Redesigning a minibinder against a Fulvivirga carrier protein

An isoleucine stands out on the target, a carrier domain-containing protein from Fulvivirga, because both the second and third helices of a 63-residue minibinder reach it. Beside it runs a hydrophobic patch edged with polar and charged residues.

Target sequence: MNITDNKKMTEVNPEINNQVVAFISAHTGIDEIDEHENIFESGLVNSLFAIELMTFIEKQFNIKVTIQDLSLDTFSTISKINEFVTAKMTSNV

Starting binder: SPEEERIIAEVERRAKGADLEEQRLIIFDAIFEQMIAAINPRKKPEAERIIRRLKRLHEKYVQ

The predicted pose of the binder on its target:
């Protein structure tokens, strides 16, 4: 893989995935959640829970979700949430 | 549309008298609802219009 022309190997923080999965699992009762599955299209997360999930993420990772961050893509999967959280934590430093 | 106007008016009613953080959550909840509606291609154009209006409404309360 060419590091100079590819998206860089970002530091994936597995604790982000683990904590987000645990929160969703606690809410849904589902133990195995594919990190690439769209959590809204599957019905795993509805609008009421989406706010609880967002609030959990803000508190757990000490970040703030802005109006500009809200898109279907940003929160569509656990993997996308990890990317979002990582980016927010990095830019805040 | 009349449904669009009802949704915006309801959000404004809920946000009235709420503090800034509660206003933010009320508006974000409405945006998430429309983001989910936009998964349906038939609803997507209206949902995107409602989202744009909700974002403008949020700016009124933040300012």
């Amino acid at each position: 893989m060419n590091i100079t022309d590819n998206k860089k190997m970002t530091e994936v923080n597995p604790e982000i995935n683990n904590q987000v999965v645990a929160f969703i699992s606690a809410h849904t009762g589902i133990d195995e959640i594919d990190e690439h599955e769209n959590i809204f299209e599957s019905g795993l997360v509805n609008s009421l829970f989406a706010i609880e999930l967002m609030t959990f993420i803000e508190k757990q990772f000490n970040i703030k979700v802005t109006i500009q961050d809200l898109s279907l893509d940003t929160f569509s999967t656990i993997s996308k949430i990890n990317e979002f959280v990582t980016a927010k934590m990095t830019s805040n430093v | 549309s009349p449904e669009e106007e009802r949704i915006i008016a309801e959000v404004e009613r809920r946000a009235k008298g709420a503090d800034l953080e509660e206003q933010r959550l009320i508006i974000f909840d409405a945006i998430f609802e429309q983001m989910i509606a936009a998964i349906n291609p038939r609803k997507k154009p209206e949902a995107e219009r409602i989202i744009r209006r909700l974002k403008r409404l949020h700016e009124k309360y933040v300012q």

All structures and binding effects here are predictions, and nothing has been measured. The isoleucine is I67. Mutated residues and those numbered below 40 are the binder's, and the rest are the target's unless stated otherwise. Each design is made from the running best, initially the starting binder, and compared with it.

Design 1 makes F28M and I36R in helix 2. F28 lies against target M54, V65, T66, I67 and L70, and I36 against F40, N46 and S47. Predicted binding is about the same. M28 keeps M54, I67 and L70, suggesting that a flexible hydrophobic chain can stand in for the ring, while R36 finds no steady partner.

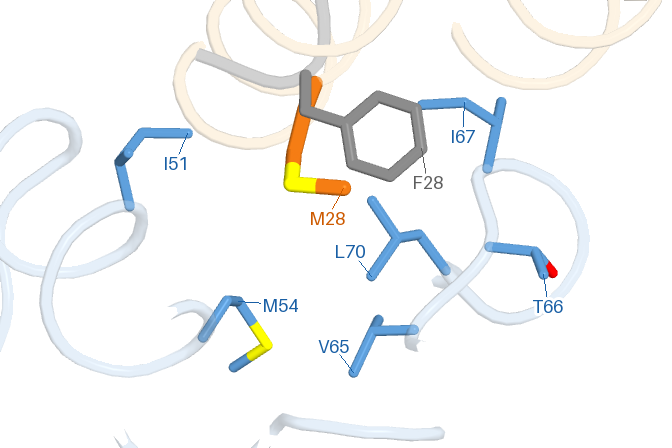
F28M near target M54, I67 and L70, with the old side chain gray, the new one orange and target residues blue. Here and below, any dashes link polar atoms that lie close in one sampled model; the text follows the consensus of the predictions, so the two can differ.

Design 2 combines E21Q, F28H, I31V and F32H. E21 sits near target E58, I31 touches I67 and L70 alongside F28, and F32 meets F40, A50, I51, M54, L70 and F75. The result is expected to be a far weaker binder. It has no reliable placement, plausibly because polar histidines suit this oily patch poorly.

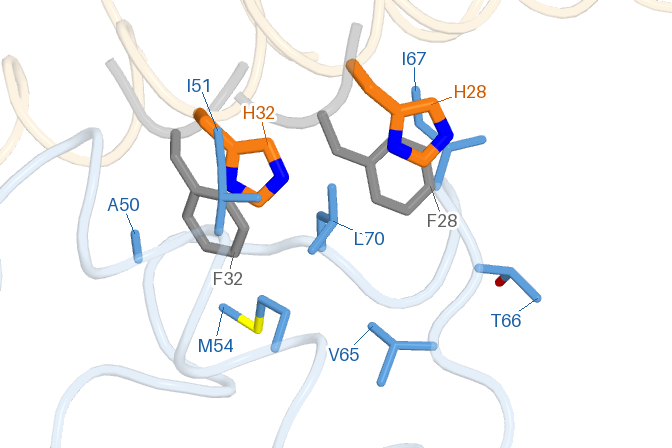
F32H and F28H near target A50, I51, M54, I67 and L70.

Design 3 tries A38S and I39K. A38 has no steady contact, and I39 touches target F40 and E41. The score hardly moves. S38 reaches L72, while K39 keeps E41 but leaves F40, so gains and losses may cancel.

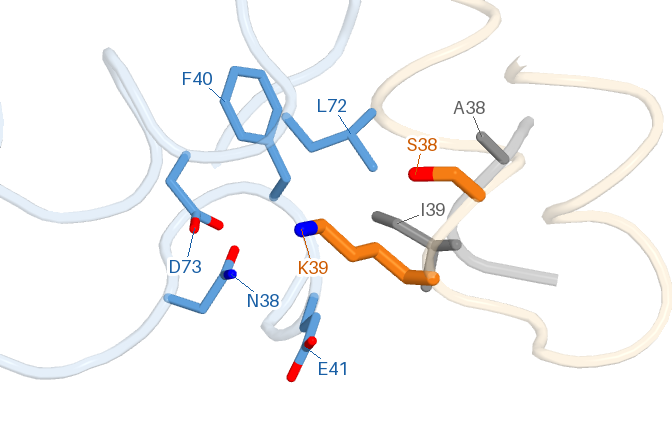
I39K and A38S beside target F40, E41 and L72.

Design 4 brings F28D, E33L and M35I. F28 covers the patch around target M54, E33 touches S47, and M35 lies along L70, S71 and L72. These mutations are expected to hurt badly. No dependable complex emerges, and the cost of burying aspartate's charge is a likely cause.

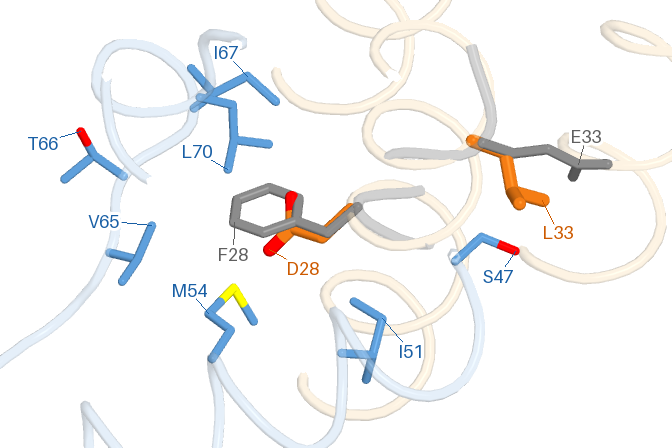
F28D and E33L, overlaid on the earlier pose, near target S47, M54 and I67.

Design 5 pairs F32R, at the ring contacting target A50 and I51, with A38I, at a position without a steady partner. It is far inferior by the score. The binder cannot be placed with confidence, probably because arginine brings charge among hydrophobic residues, though A38I may contribute.

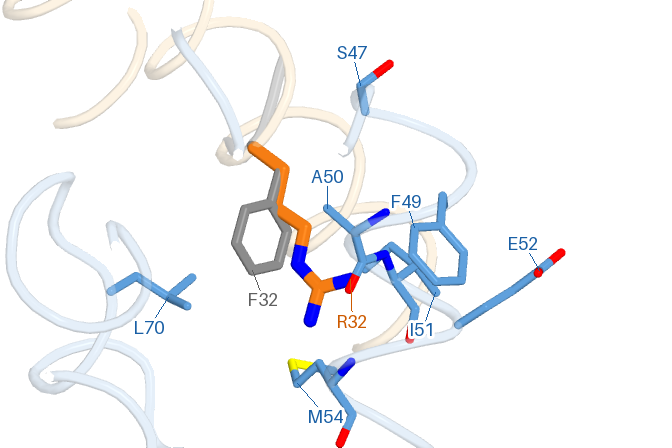
F32R, overlaid on the earlier pose, near target A50, I51 and M54.

Design 6 makes E33L, beside target S47, and H58L, where helix 3 touches I67. Little change in binding is expected. Each leucine keeps its predecessor's partner, which suggests that neither contact needs a polar side chain.

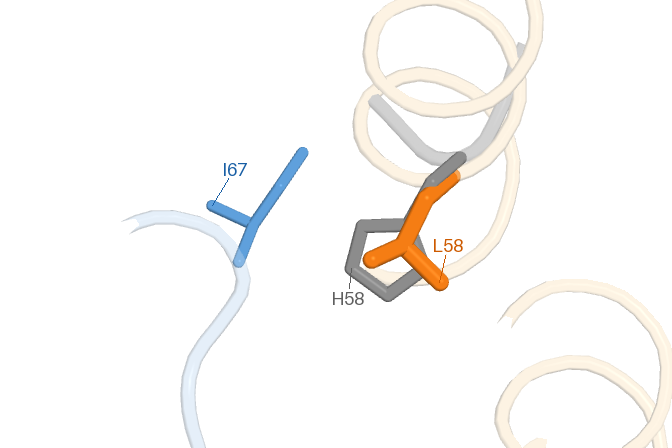
H58L beside target I67.

Design 7 introduces R24F and D29Y. R24 forms a salt bridge with target E58 and a hydrogen bond to the V65 backbone, and D29 touches I51. It comes out about level with the running best. F24 rests on M54, V65, T66 and I67, and Y29 on S47, so new packing may offset the lost polar bonds.

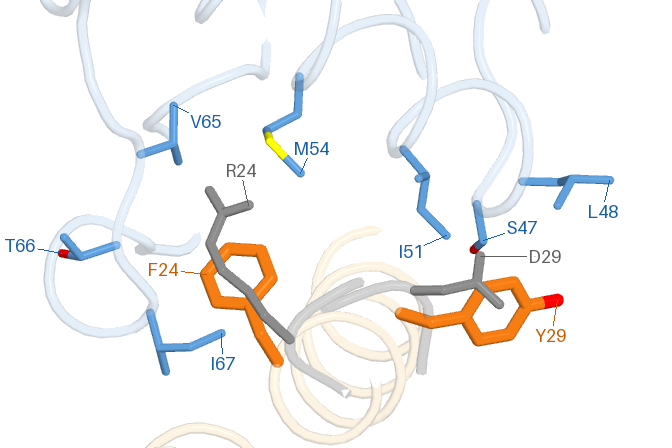
R24F and D29Y near target S47, I51, M54 and V65.

Design 8 carries I31M, M35R and I36T. I31 touches target I67 and L70, M35 the stretch from L70 to L72, and I36 the region of F40 and S47. A weaker binder is expected. M31 keeps its partners and R35 hydrogen-bonds to the backbone of S71, L72 and T74, but T36 only grazes S47. The new bonds may not repay the lost packing and a partly buried charge.

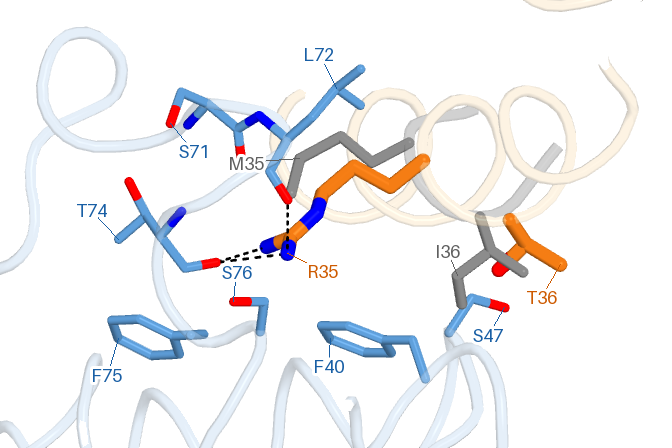
M35R and I36T near target F40, S47, S71, L72 and T74.

Design 9 makes E33D, M35S and K55Q, where the old residues touch target S47, L70 through L72, and I67, respectively. The set is expected to help and becomes the running best. D33 just brushes S47, S35 keeps only L72, Q55 stays on I67, and I36 gains L72. A smaller residue at 35 may let the helix settle differently, but the contacts do not clearly explain the gain.

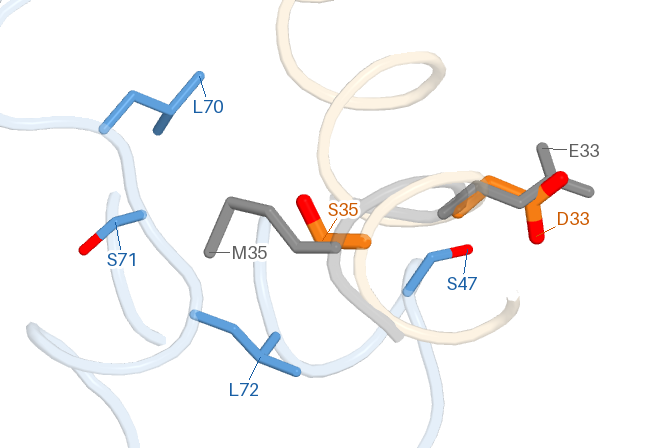
M35S and E33D near target S47, L70, S71 and L72.

Design 10 combines F28D, D29P, I31K and Q55E. F28 and I31 share target L70, D29 touches I51, and binder Q55 touches I67. By the score it is far inferior, and no trustworthy pose is found. Charges facing the hydrophobic patch and a helix-disrupting proline could each be responsible.

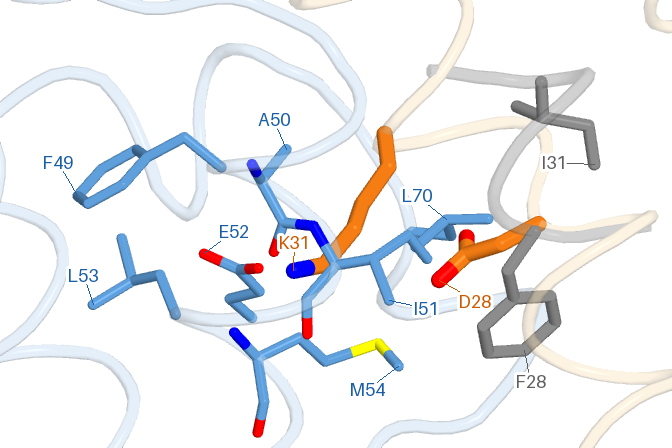
F28D and I31K, overlaid on the earlier pose, near target I51, M54 and L70.

Design 11 tries S35Q and I39L. Both old residues touch target L72, and I39 also meets E41. This is expected to be a stronger binder, and both mutations carry forward. L39 keeps the same partners, while Q35 hydrogen-bonds to the backbone of L70 and L72. Glutamine's neutral amide probably satisfies those backbone groups without adding charge, although its effect is not isolated.

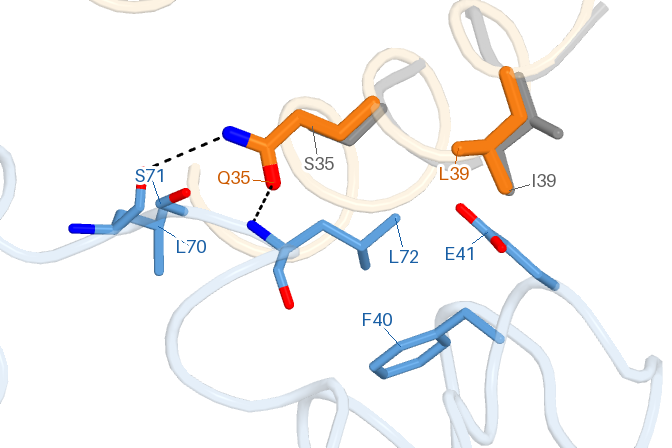
I39L and S35Q near target E41, L70, S71 and L72.

Design 12 makes I31A and Q35W, changing a contact with target L70 and the amide bonded to the backbone. The pair is expected to hurt greatly. A31 loses steady contact, and W35 spreads over F40, S71, L72, T74 and F75 without the hydrogen bonds. I36 and L39 both lose L72, suggesting that tryptophan crowds its neighbors away.

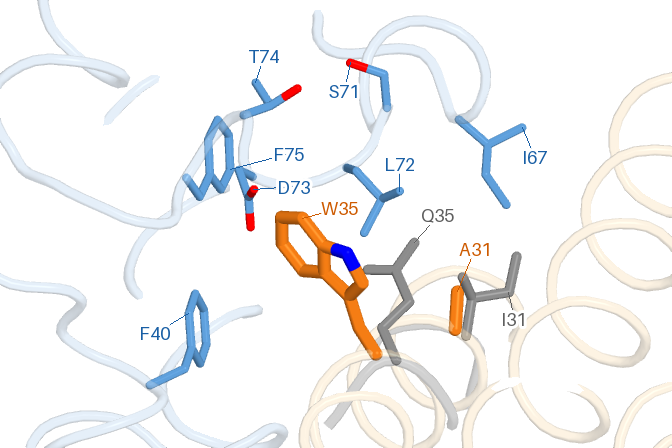
Q35W and I31A near target F40, I67, L72 and F75.

Design 13 joins Q35W with D29E and L39M. Q35 bonds to the target backbone, D29 bonds to S47 and touches I51, and L39 meets E41 and L72. It is inferior by the score. E29 contacts S47, L48 and I51, W35 lies along L70 to L72, and M39 trades L72 for F40. Again the backbone bonds vanish and I36 loses L72, a possible shared cause.

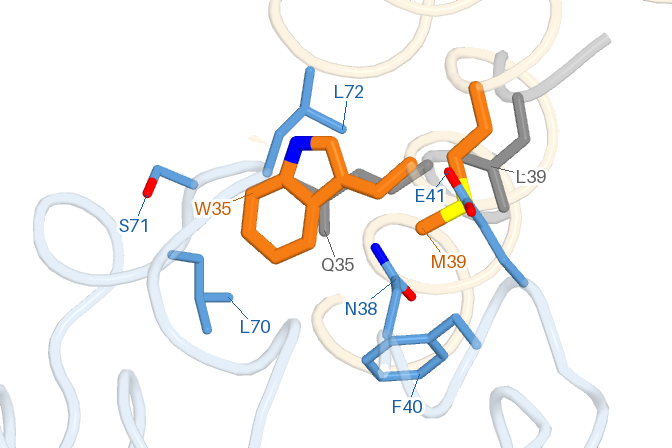
Q35W and L39M near target F40, E41, L70 and L72.

Design 14 makes F28Y, I31F and I36V. F28 and I31 meet at target L70, while I36 touches F40, N46, S47 and L72. It is expected to be a weaker binder, even though Y28 hydrogen-bonds to the V65 and I67 backbone and F31 reaches I67. V36 loses F40 and N46, and binder Q55 leaves I67, losses that may outweigh the additions.

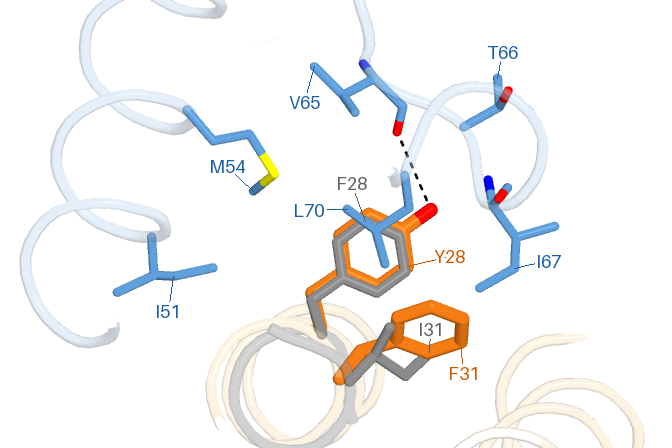
F28Y and I31F near target M54, V65, I67 and L70.

Design 15 combines A15V, F32L, E46L and Q55K. Binder A15 in helix 1 and E46 in helix 3 have no steady target contact. F32 touches S47, A50, I51, L70 and F75, and binder Q55 touches I67. Superior by the score, this becomes the running best. L32 keeps A50, I51 and L70, the restored lysine keeps I67, and the other two remain off the interface. Leucine may fit more easily, or the distant mutations may steady the fold, but the contacts cannot say which.

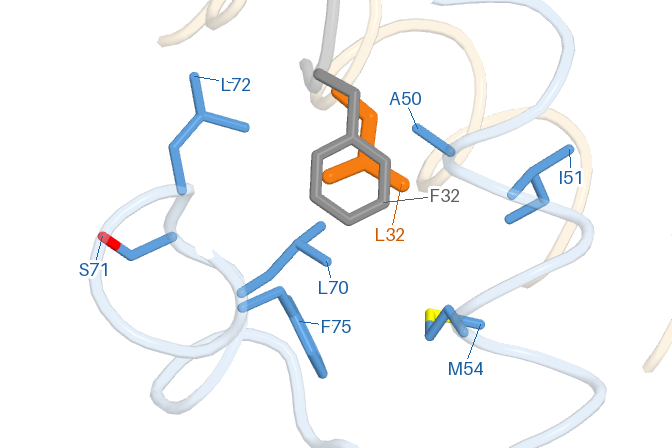
F32L near target A50, I51 and L70.

Design 16 pairs F28Y, on the patch around target M54, with Q35L, at the amide bonded to L70 and L72. Expected binding is essentially unchanged. Y28 adds backbone bonds to V65 and I67, while L35 touches S71 and L72 without bonding, so one mutation may compensate for the other.

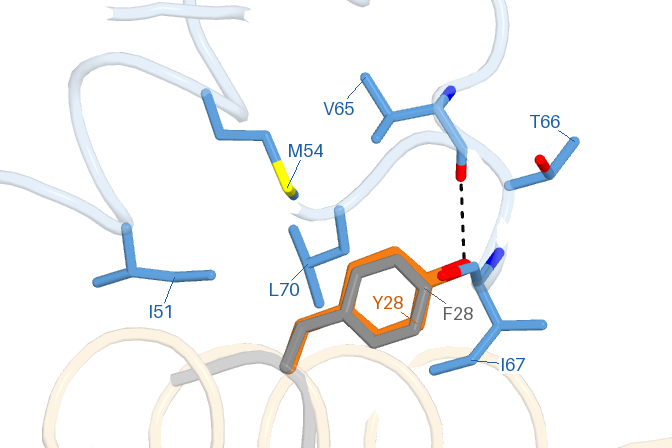
F28Y near target M54, V65, T66 and I67.

Design 17 makes E21A, L32M and Q35L. E21 forms a salt bridge with target K64, L32 touches A50, I51 and L70, and Q35 holds its backbone bonds. A far weaker binder is expected. The bridge and those bonds disappear, and M32 leaves I51 and L70 for F40 and S47. Losses along the length of the helix probably add up.

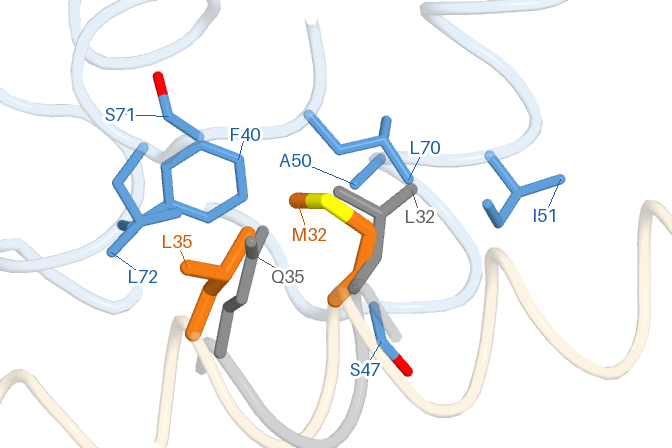
L32M and Q35L near target F40, S47, A50, I51 and L72.

The overall best is design 15, which is expected to be a far stronger binder than the start. It carries A15V, F32L, E33D, M35Q, I39L and E46L.

Final binder: SPEEERIIAEVERRVKGADLEEQRLIIFDAILDQQIAALNPRKKPLAERIIRRLKRLHEKYVQ

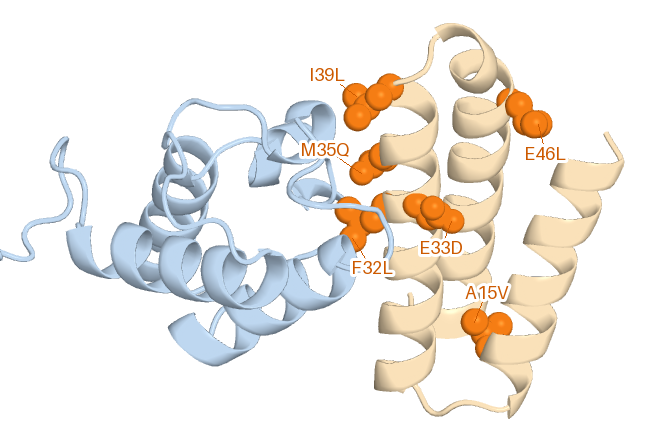
The final complex, with the target pale blue, the binder pale orange and side chains that differ from the start as orange spheres.

The predictions favor a binder whose second helix lays a hydrophobic face across the target: phenylalanine at 28 against M54 and I67, isoleucine at 31 on L70, leucine at 32 against A50 and I51, and isoleucine at 36 and leucine at 39 around F40 and L72. Methionine or tyrosine at 28 appears tolerable in some combinations. Around this face they favor glutamine at 35 for the backbone of L70 and L72. In the best design, E21 and R24 also pair with target K64 and E58, D33 bonds to S47, and binder K55 and H58 flank I67, though several of these edge positions accept other chemistry.

The predictions disfavor charge or histidine at 28 and 32, tryptophan at 35, and proline within the contact helix. Each warning rests on mutations made in groups, so the blame is inferred. Extra contacts alone do not ensure better predicted binding, especially when neighboring residues lose theirs.